Interviewer: The target is bacterial dihydrofolate reductase: MISIVAAMDPNCLIGRNHSMPWSCPADLAHFRQLTLHHHLLMGRRTYEHLPKPLDQRVLHIASRTPLQDSHIQSCTDADALLQEWKVKEETLYVCGGAMIYACALPYADELWITEIEQTYEEDTWFPAFDKGAFLVVSKEQKEGCIVIHYRKR

The starting nanobody is: EVQLVESGGGLVQPGGSLTLSCAASGFTFSDTDLAWYRQAPGKKRELVAGIDTDGYTLYADSVKGRFTISRDNAKNSVYLQMNSLRAEDTAVYYCAALFILPRTLLLYIYWGQGTLVTVSS

Designer: All structures and binding outcomes here are computed, not measured.

Interviewer: Numbering each chain sequentially, what would you expect from p.Pro102Arg in the binder's CDR3?

Designer: Expect roughly unchanged binding. The proline has no steady partner, and the arginine only grazes target Cys12, Gly15, Arg16 and Asn17. Binder Leu105 gains packing against target Ala7, apparently adding little. The starting design remains the parent sequence.

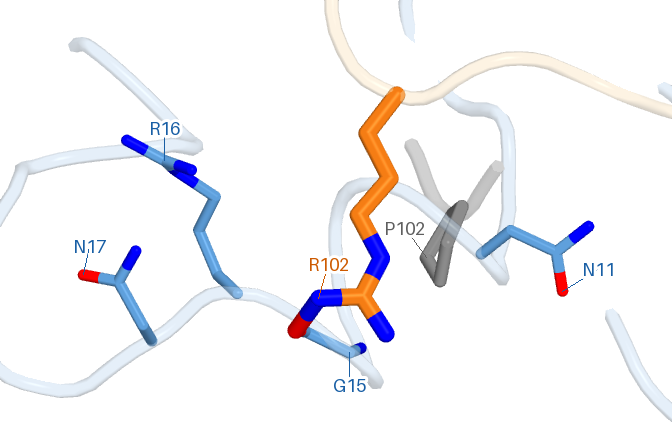
The p.Pro102Arg site near target Gly15, Arg16 and Asn17, with the old binder overlaid on the new pose, the old side chain gray, the new orange and target residues blue. Each close-up shows one of several predicted models, with close polar atoms joined by dashes; the discussion ignores those that don't recur across predictions.

Interviewer: Following p.Thr57Leu in CDR2 and p.Leu106Phe in CDR3, how does the binder compare?

Designer: It is predicted to bind far worse. Neither original residue holds a steady target contact, and the variant cannot be placed reliably, so the contacts don't tell us which mutation hurts.

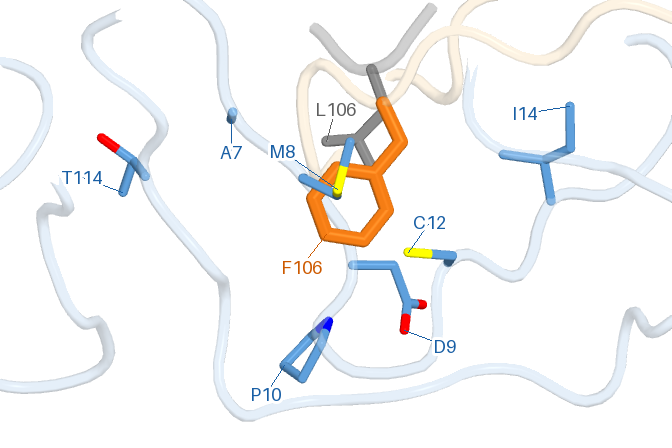
The p.Leu106Phe site, overlaid on the parent pose, near target Ala7, Met8 and Thr114.

Interviewer: Rank p.Thr104Asn with p.Tyr108His, both in CDR3, against the parent sequence.

Designer: They look equivalent in the prediction. Binder Asn104 brushes target Glu115, where threonine had no steady contact. Tyr108 lay against target Trp125 and Phe126; the smaller histidine keeps Phe126 and hydrogen-bonds to its backbone. Target Ala128 loses a backbone hydrogen bond from binder Leu107 and packing from Ile109, so gains and losses may cancel. Neither mutation is kept.

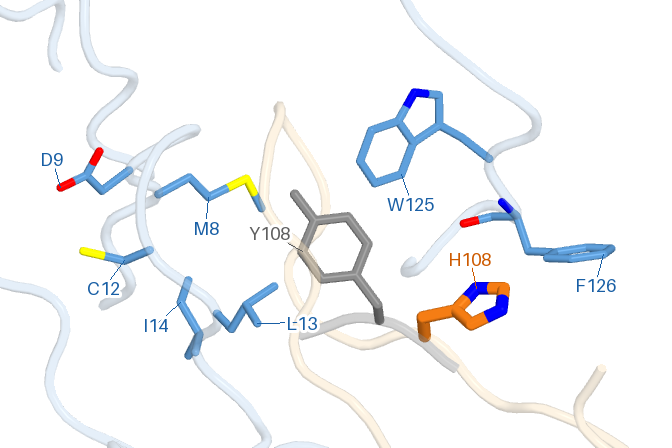
The p.Tyr108His site with target Trp125 and Phe126.

Interviewer: Would ordering p.Phe27Asp in CDR1 with p.Tyr110Val in CDR3 give me a better binder?

Designer: No, a far worse one is predicted. Asp27 gains a salt bridge to target Arg16, while neither the original aromatics nor the valine contacts the target steadily. Those rings may support the nanobody's own loops, though that is an inference.

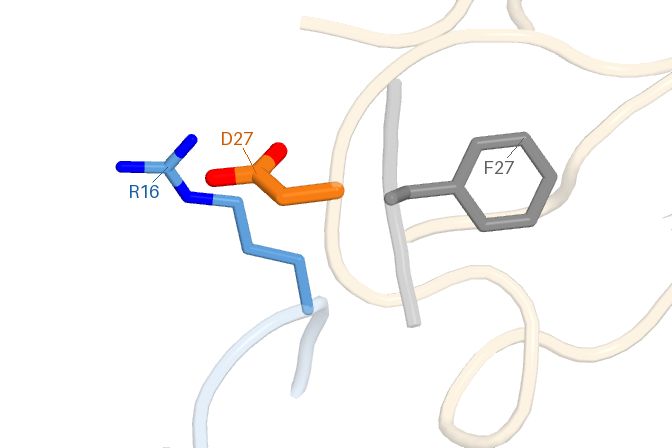
The p.Phe27Asp site with target Arg16.

Interviewer: Is the CDR3 pair p.Leu101Gly and p.Leu105Tyr worth synthesizing for tighter binding?

Designer: Likely yes, as predicted binding improves. Binder Leu105 only skimmed target Ala6 and Ala7, whereas tyrosine packs against both, plus Met8 and Ile116. Binder Thr104 also gains target Glu115, and Tyr108 gains target Pro127. The larger ring plausibly fills spare room. Position 101 has no steady contact either way, but glycine could help the loop bend, so I can't separate their effects. Both enter the parent sequence.

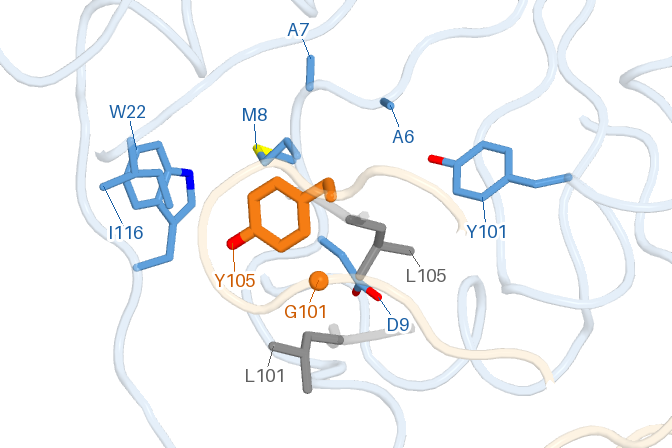
The p.Leu101Gly and p.Leu105Tyr sites with target Ala6, Ala7, Met8 and Ile116.

Interviewer: Where does p.Tyr56Thr in CDR2 land relative to that parent sequence?

Designer: Far below it in predicted binding. The tyrosine rests against target Ala62, Ser63, Arg64, Thr76 and Met99, and hydrogen-bonds to the backbones of Thr76 and Ala78. With threonine, no dependable binding arrangement emerges. It retains a hydroxyl, but probably lacks the necessary reach and broad surface.

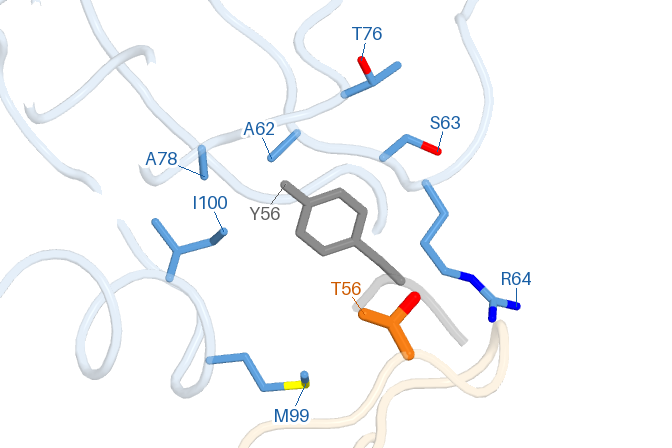
The p.Tyr56Thr site with target Ala62, Thr76, Ala78 and Met99.

Interviewer: What would you expect from p.Phe99Met with p.Ile100Phe in CDR3?

Designer: Expect much weaker binding. Binder Phe99 packed against target Gly15 and Trp125, and methionine holds neither. At binder position 100, phenylalanine keeps target Ala98 and Tyr101 but trades Ile14 for Gly97. The pose shifts: binder Arg103 loses its backbone hydrogen bond to target Ile116, Tyr105 loses its packing there, and Thr104 leaves target Glu115. Rearranging the bulk seems to unseat the loop.

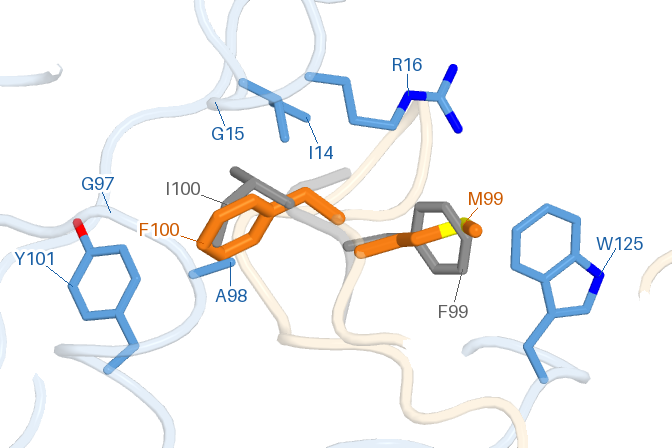
The p.Phe99Met and p.Ile100Phe sites with target Gly15, Ala98, Tyr101 and Trp125.

Interviewer: Following p.Tyr56Lys and p.Thr104Leu, how does the binder compare?

Designer: Its modelled binding is far worse, with no trustworthy pose. A flexible, charged lysine probably cannot reproduce the ring's packing and hydrogen bonds. Leucine also replaces a small polar residue beside target Glu115, so either mutation could contribute.

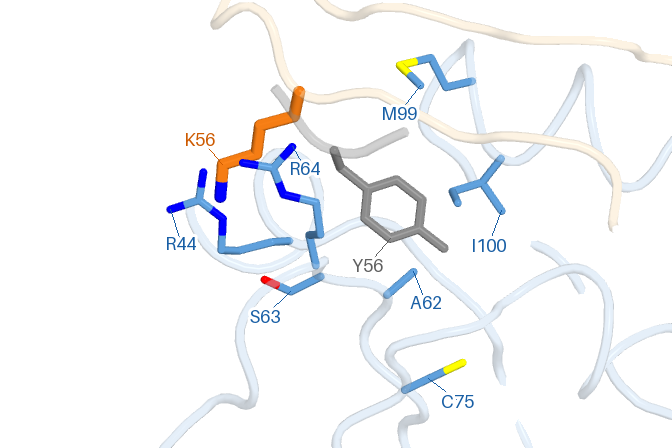
The p.Tyr56Lys site with target Arg44, Ala62, Arg64 and Met99.

Interviewer: Rank p.Thr28Asp in CDR1 with p.Gly50Met in CDR2 against the parent sequence.

Designer: The parent sequence is predicted to bind far more strongly. Binder Thr28 had no steady contact, and Gly50 just reached target Met99. Methionine might crowd that spot, but the variant's placement is uncertain and the added charge could matter too.

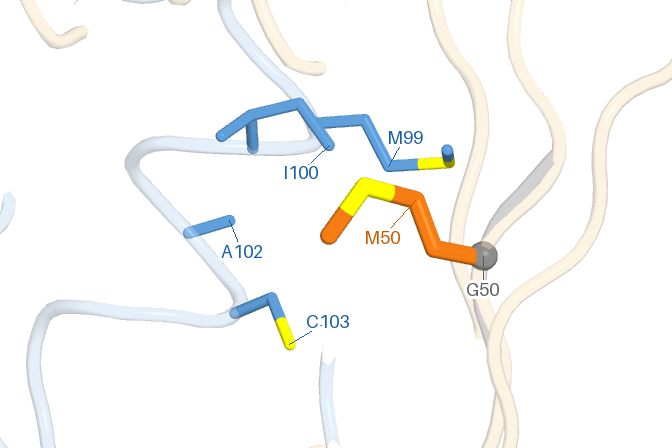
The p.Gly50Met site, overlaid on the parent pose, near target Met99 and Cys103.

Interviewer: Would ordering p.Tyr108Glu give me a better binder?

Designer: Yes, by prediction, and it joins the parent sequence. Glutamate keeps the tyrosine's contact with target Trp125 but gives up Pro127, while binder Ile100 gains target Gly97. Binder Thr53 loses its hydrogen bond to target Arg45, and Arg103 its salt bridge to target Glu117. These contacts don't readily explain the gain, but a ring appears unnecessary here.

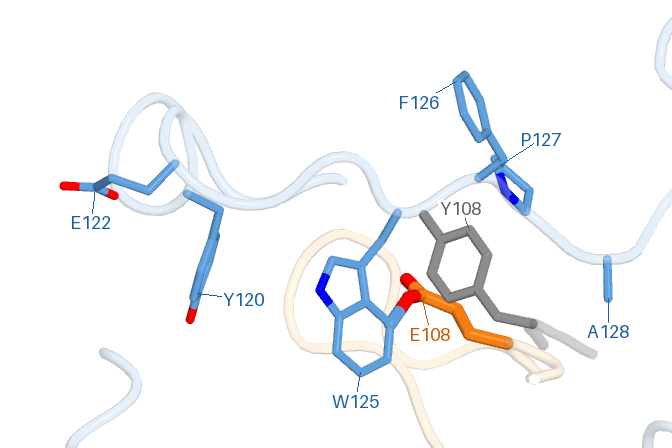
The p.Tyr108Glu site with target Trp125 and Pro127.

Interviewer: Is p.Asp31Leu in CDR1 with p.Tyr56Asn worth synthesizing?

Designer: No, it is expected to bind far worse. Binder position 31 loses its backbone hydrogen bond to target Arg45. Asn56 bonds to the backbone of target Arg64, but forfeits the tyrosine's packing and both its hydrogen bonds. Binder Gly55 also bonds to that arginine, and Ile100 trades target Gly97 for Pro10. The new contacts apparently fail to compensate.

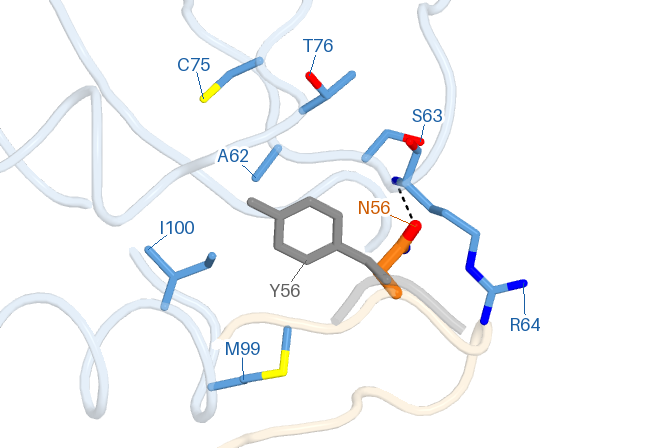
The p.Tyr56Asn site with target Arg64, Thr76 and Met99.

Interviewer: Where does p.Leu58Asn in CDR2 with p.Thr104Ser land?

Designer: Far below the parent sequence in the predictions, with no convincing fit. Binder Leu58 covered target Met99 and Cys103, a nonpolar patch that probably suits asparagine poorly. Thr104 lay against target Ile113 and Glu115, and serine removes its methyl group. This trial can't apportion the loss.

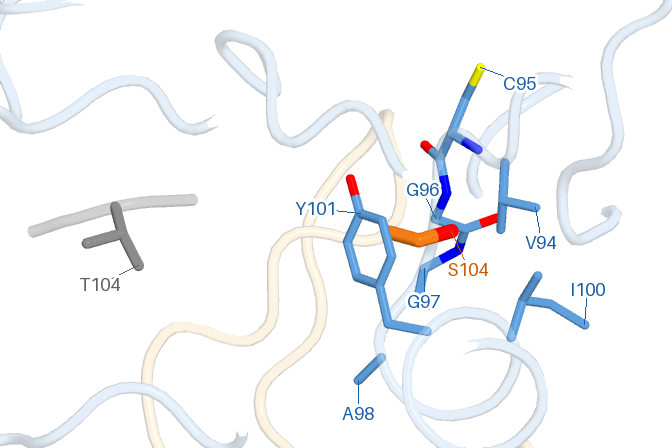
The p.Thr104Ser site, overlaid on the parent pose, with target Gly96, Gly97 and Tyr101.

Interviewer: What would you expect from p.Asp54Glu in CDR2 with p.Thr104Asp?

Designer: Expect much weaker binding. Binder Asp54 lightly touched target Arg44, Arg45 and Arg64, and glutamate extends its charge farther out. Aspartate at 104 puts a negative charge where threonine met target Ile113 and Glu115. Repulsion is plausible, but the modelled complex is too uncertain to confirm it.

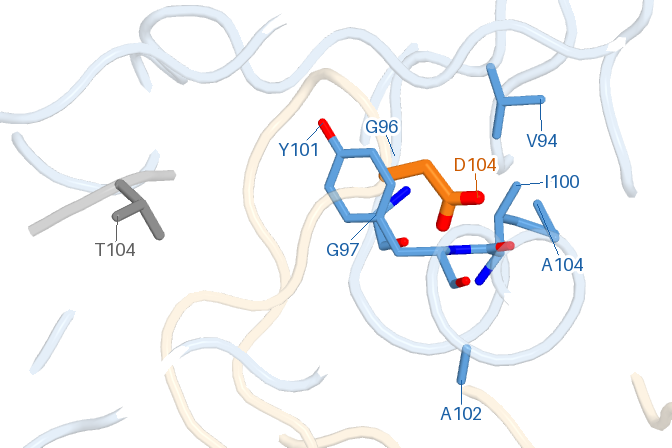
The p.Thr104Asp site, overlaid on the parent pose, with target Gly96, Gly97 and Tyr101.

Interviewer: Following p.Asp54Tyr and p.Tyr56His, how does the binder compare?

Designer: It is predicted to bind far worse, and its position is unresolved. Tyrosine at 54 replaces a small acid near those target arginines with a bulky ring. Histidine at 56 is aromatic, but may be too short to reach the backbones of target Thr76 and Ala78. Either could be responsible.

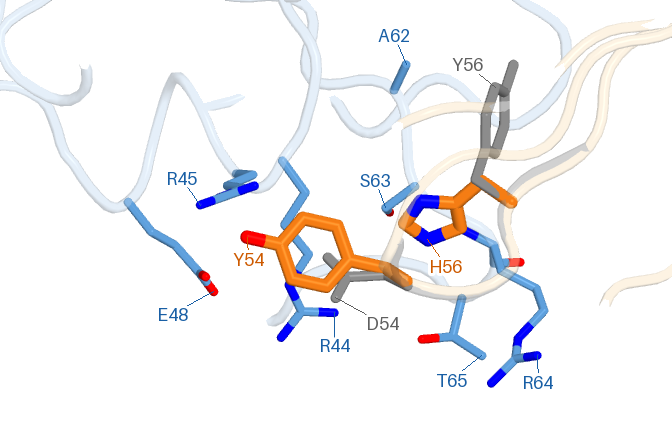
The p.Asp54Tyr and p.Tyr56His sites, overlaid on the parent pose, near target Arg44, Arg45 and Arg64.

Interviewer: Rank p.Pro102Arg with p.Leu106Phe against the parent sequence.

Designer: The variant is predicted to be stronger, and both mutations are kept. Binder Pro102 lay against target Tyr120 and Trp125; arginine contacts Met20 and Tyr120, adding a backbone hydrogen bond to the latter. Binder Leu106 touched target Ala6, Tyr101, Ile113 and Phe129; phenylalanine keeps these and reaches target Ile4 and Leu105, plausibly filling a hydrophobic pocket better. Binder Arg103 gains a salt bridge to target Asp123, while Thr104 loses target Glu115.

Earlier, the arginine alone was neutral, and the phenylalanine fared badly alongside p.Thr57Leu. Both the pairing and the surrounding loop now differ, so context probably matters.

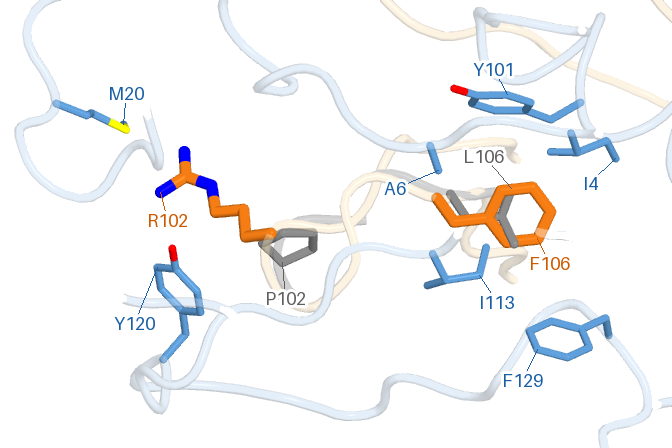
The p.Pro102Arg and p.Leu106Phe sites with target Ile4, Met20, Ile113, Tyr120 and Phe129.

Interviewer: Would ordering p.Gly55Asp in CDR2 give me a better binder?

Designer: No, an equivalent one is predicted, so the parent sequence stays. Like glycine, aspartate only grazes target Arg64, forming no salt bridge. Binder Thr53 regains its hydrogen bond to target Arg45 while Arg103 loses its bridge to target Asp123, perhaps an even trade.

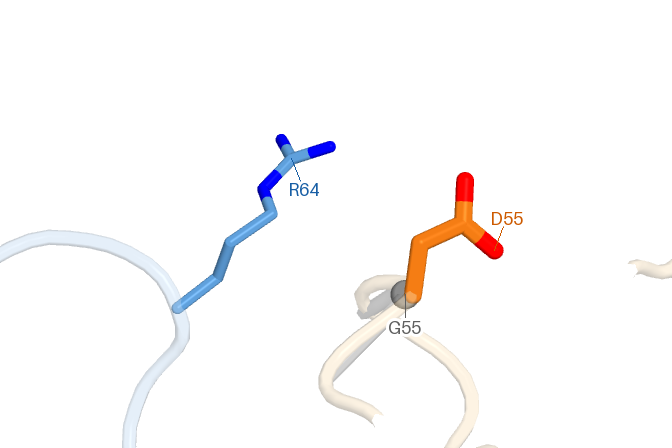
The p.Gly55Asp site with target Arg64.

Interviewer: Which design is best overall?

Designer: The one carrying p.Leu101Gly, p.Pro102Arg, p.Leu105Tyr, p.Leu106Phe and p.Tyr108Glu. It is predicted to bind far better than the start, with a confidently modelled interface.

Its sequence is: EVQLVESGGGLVQPGGSLTLSCAASGFTFSDTDLAWYRQAPGKKRELVAGIDTDGYTLYADSVKGRFTISRDNAKNSVYLQMNSLRAEDTAVYYCAALFIGRRTYFLEIYWGQGTLVTVSS

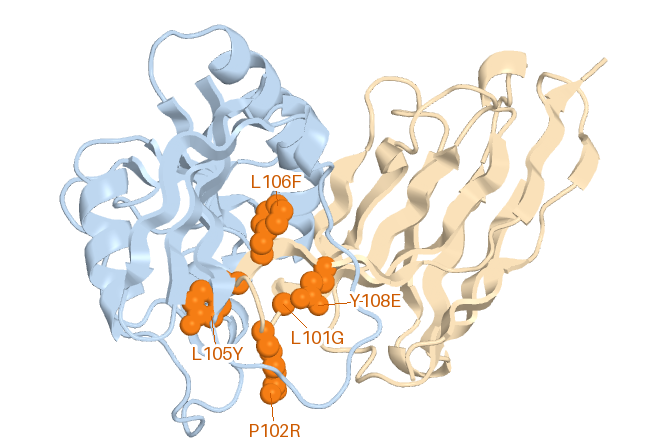
The final complex, with the target pale blue, the binder pale orange and side chains that differ from the start as orange spheres.

Interviewer: What does this target want from a binder?

Designer: The predictions favor large aromatics in CDR3: Tyr105 against target Ala6 through Asp9 and Ile116, and Phe106 among target Ile4, Ile113 and Phe129. Their gains come together with binder Gly101 and Arg102, respectively. At binder position 108 they favor glutamate, which hydrogen-bonds to target Trp125 in the final design.

They also favor keeping binder Tyr56 for its packing and its hydrogen bonds to the target backbone. Every variant replacing it fares far worse, though only threonine is tried alone. On the less direct evidence of paired mutations, they favor nonpolar Leu58 over target Met99 and Cys103, and retaining binder Phe99, Ile100 and Thr104. They suggest avoiding extra bulk at binder positions 50 and 54, and not giving up its aromatics at 27 and 110 for a salt bridge.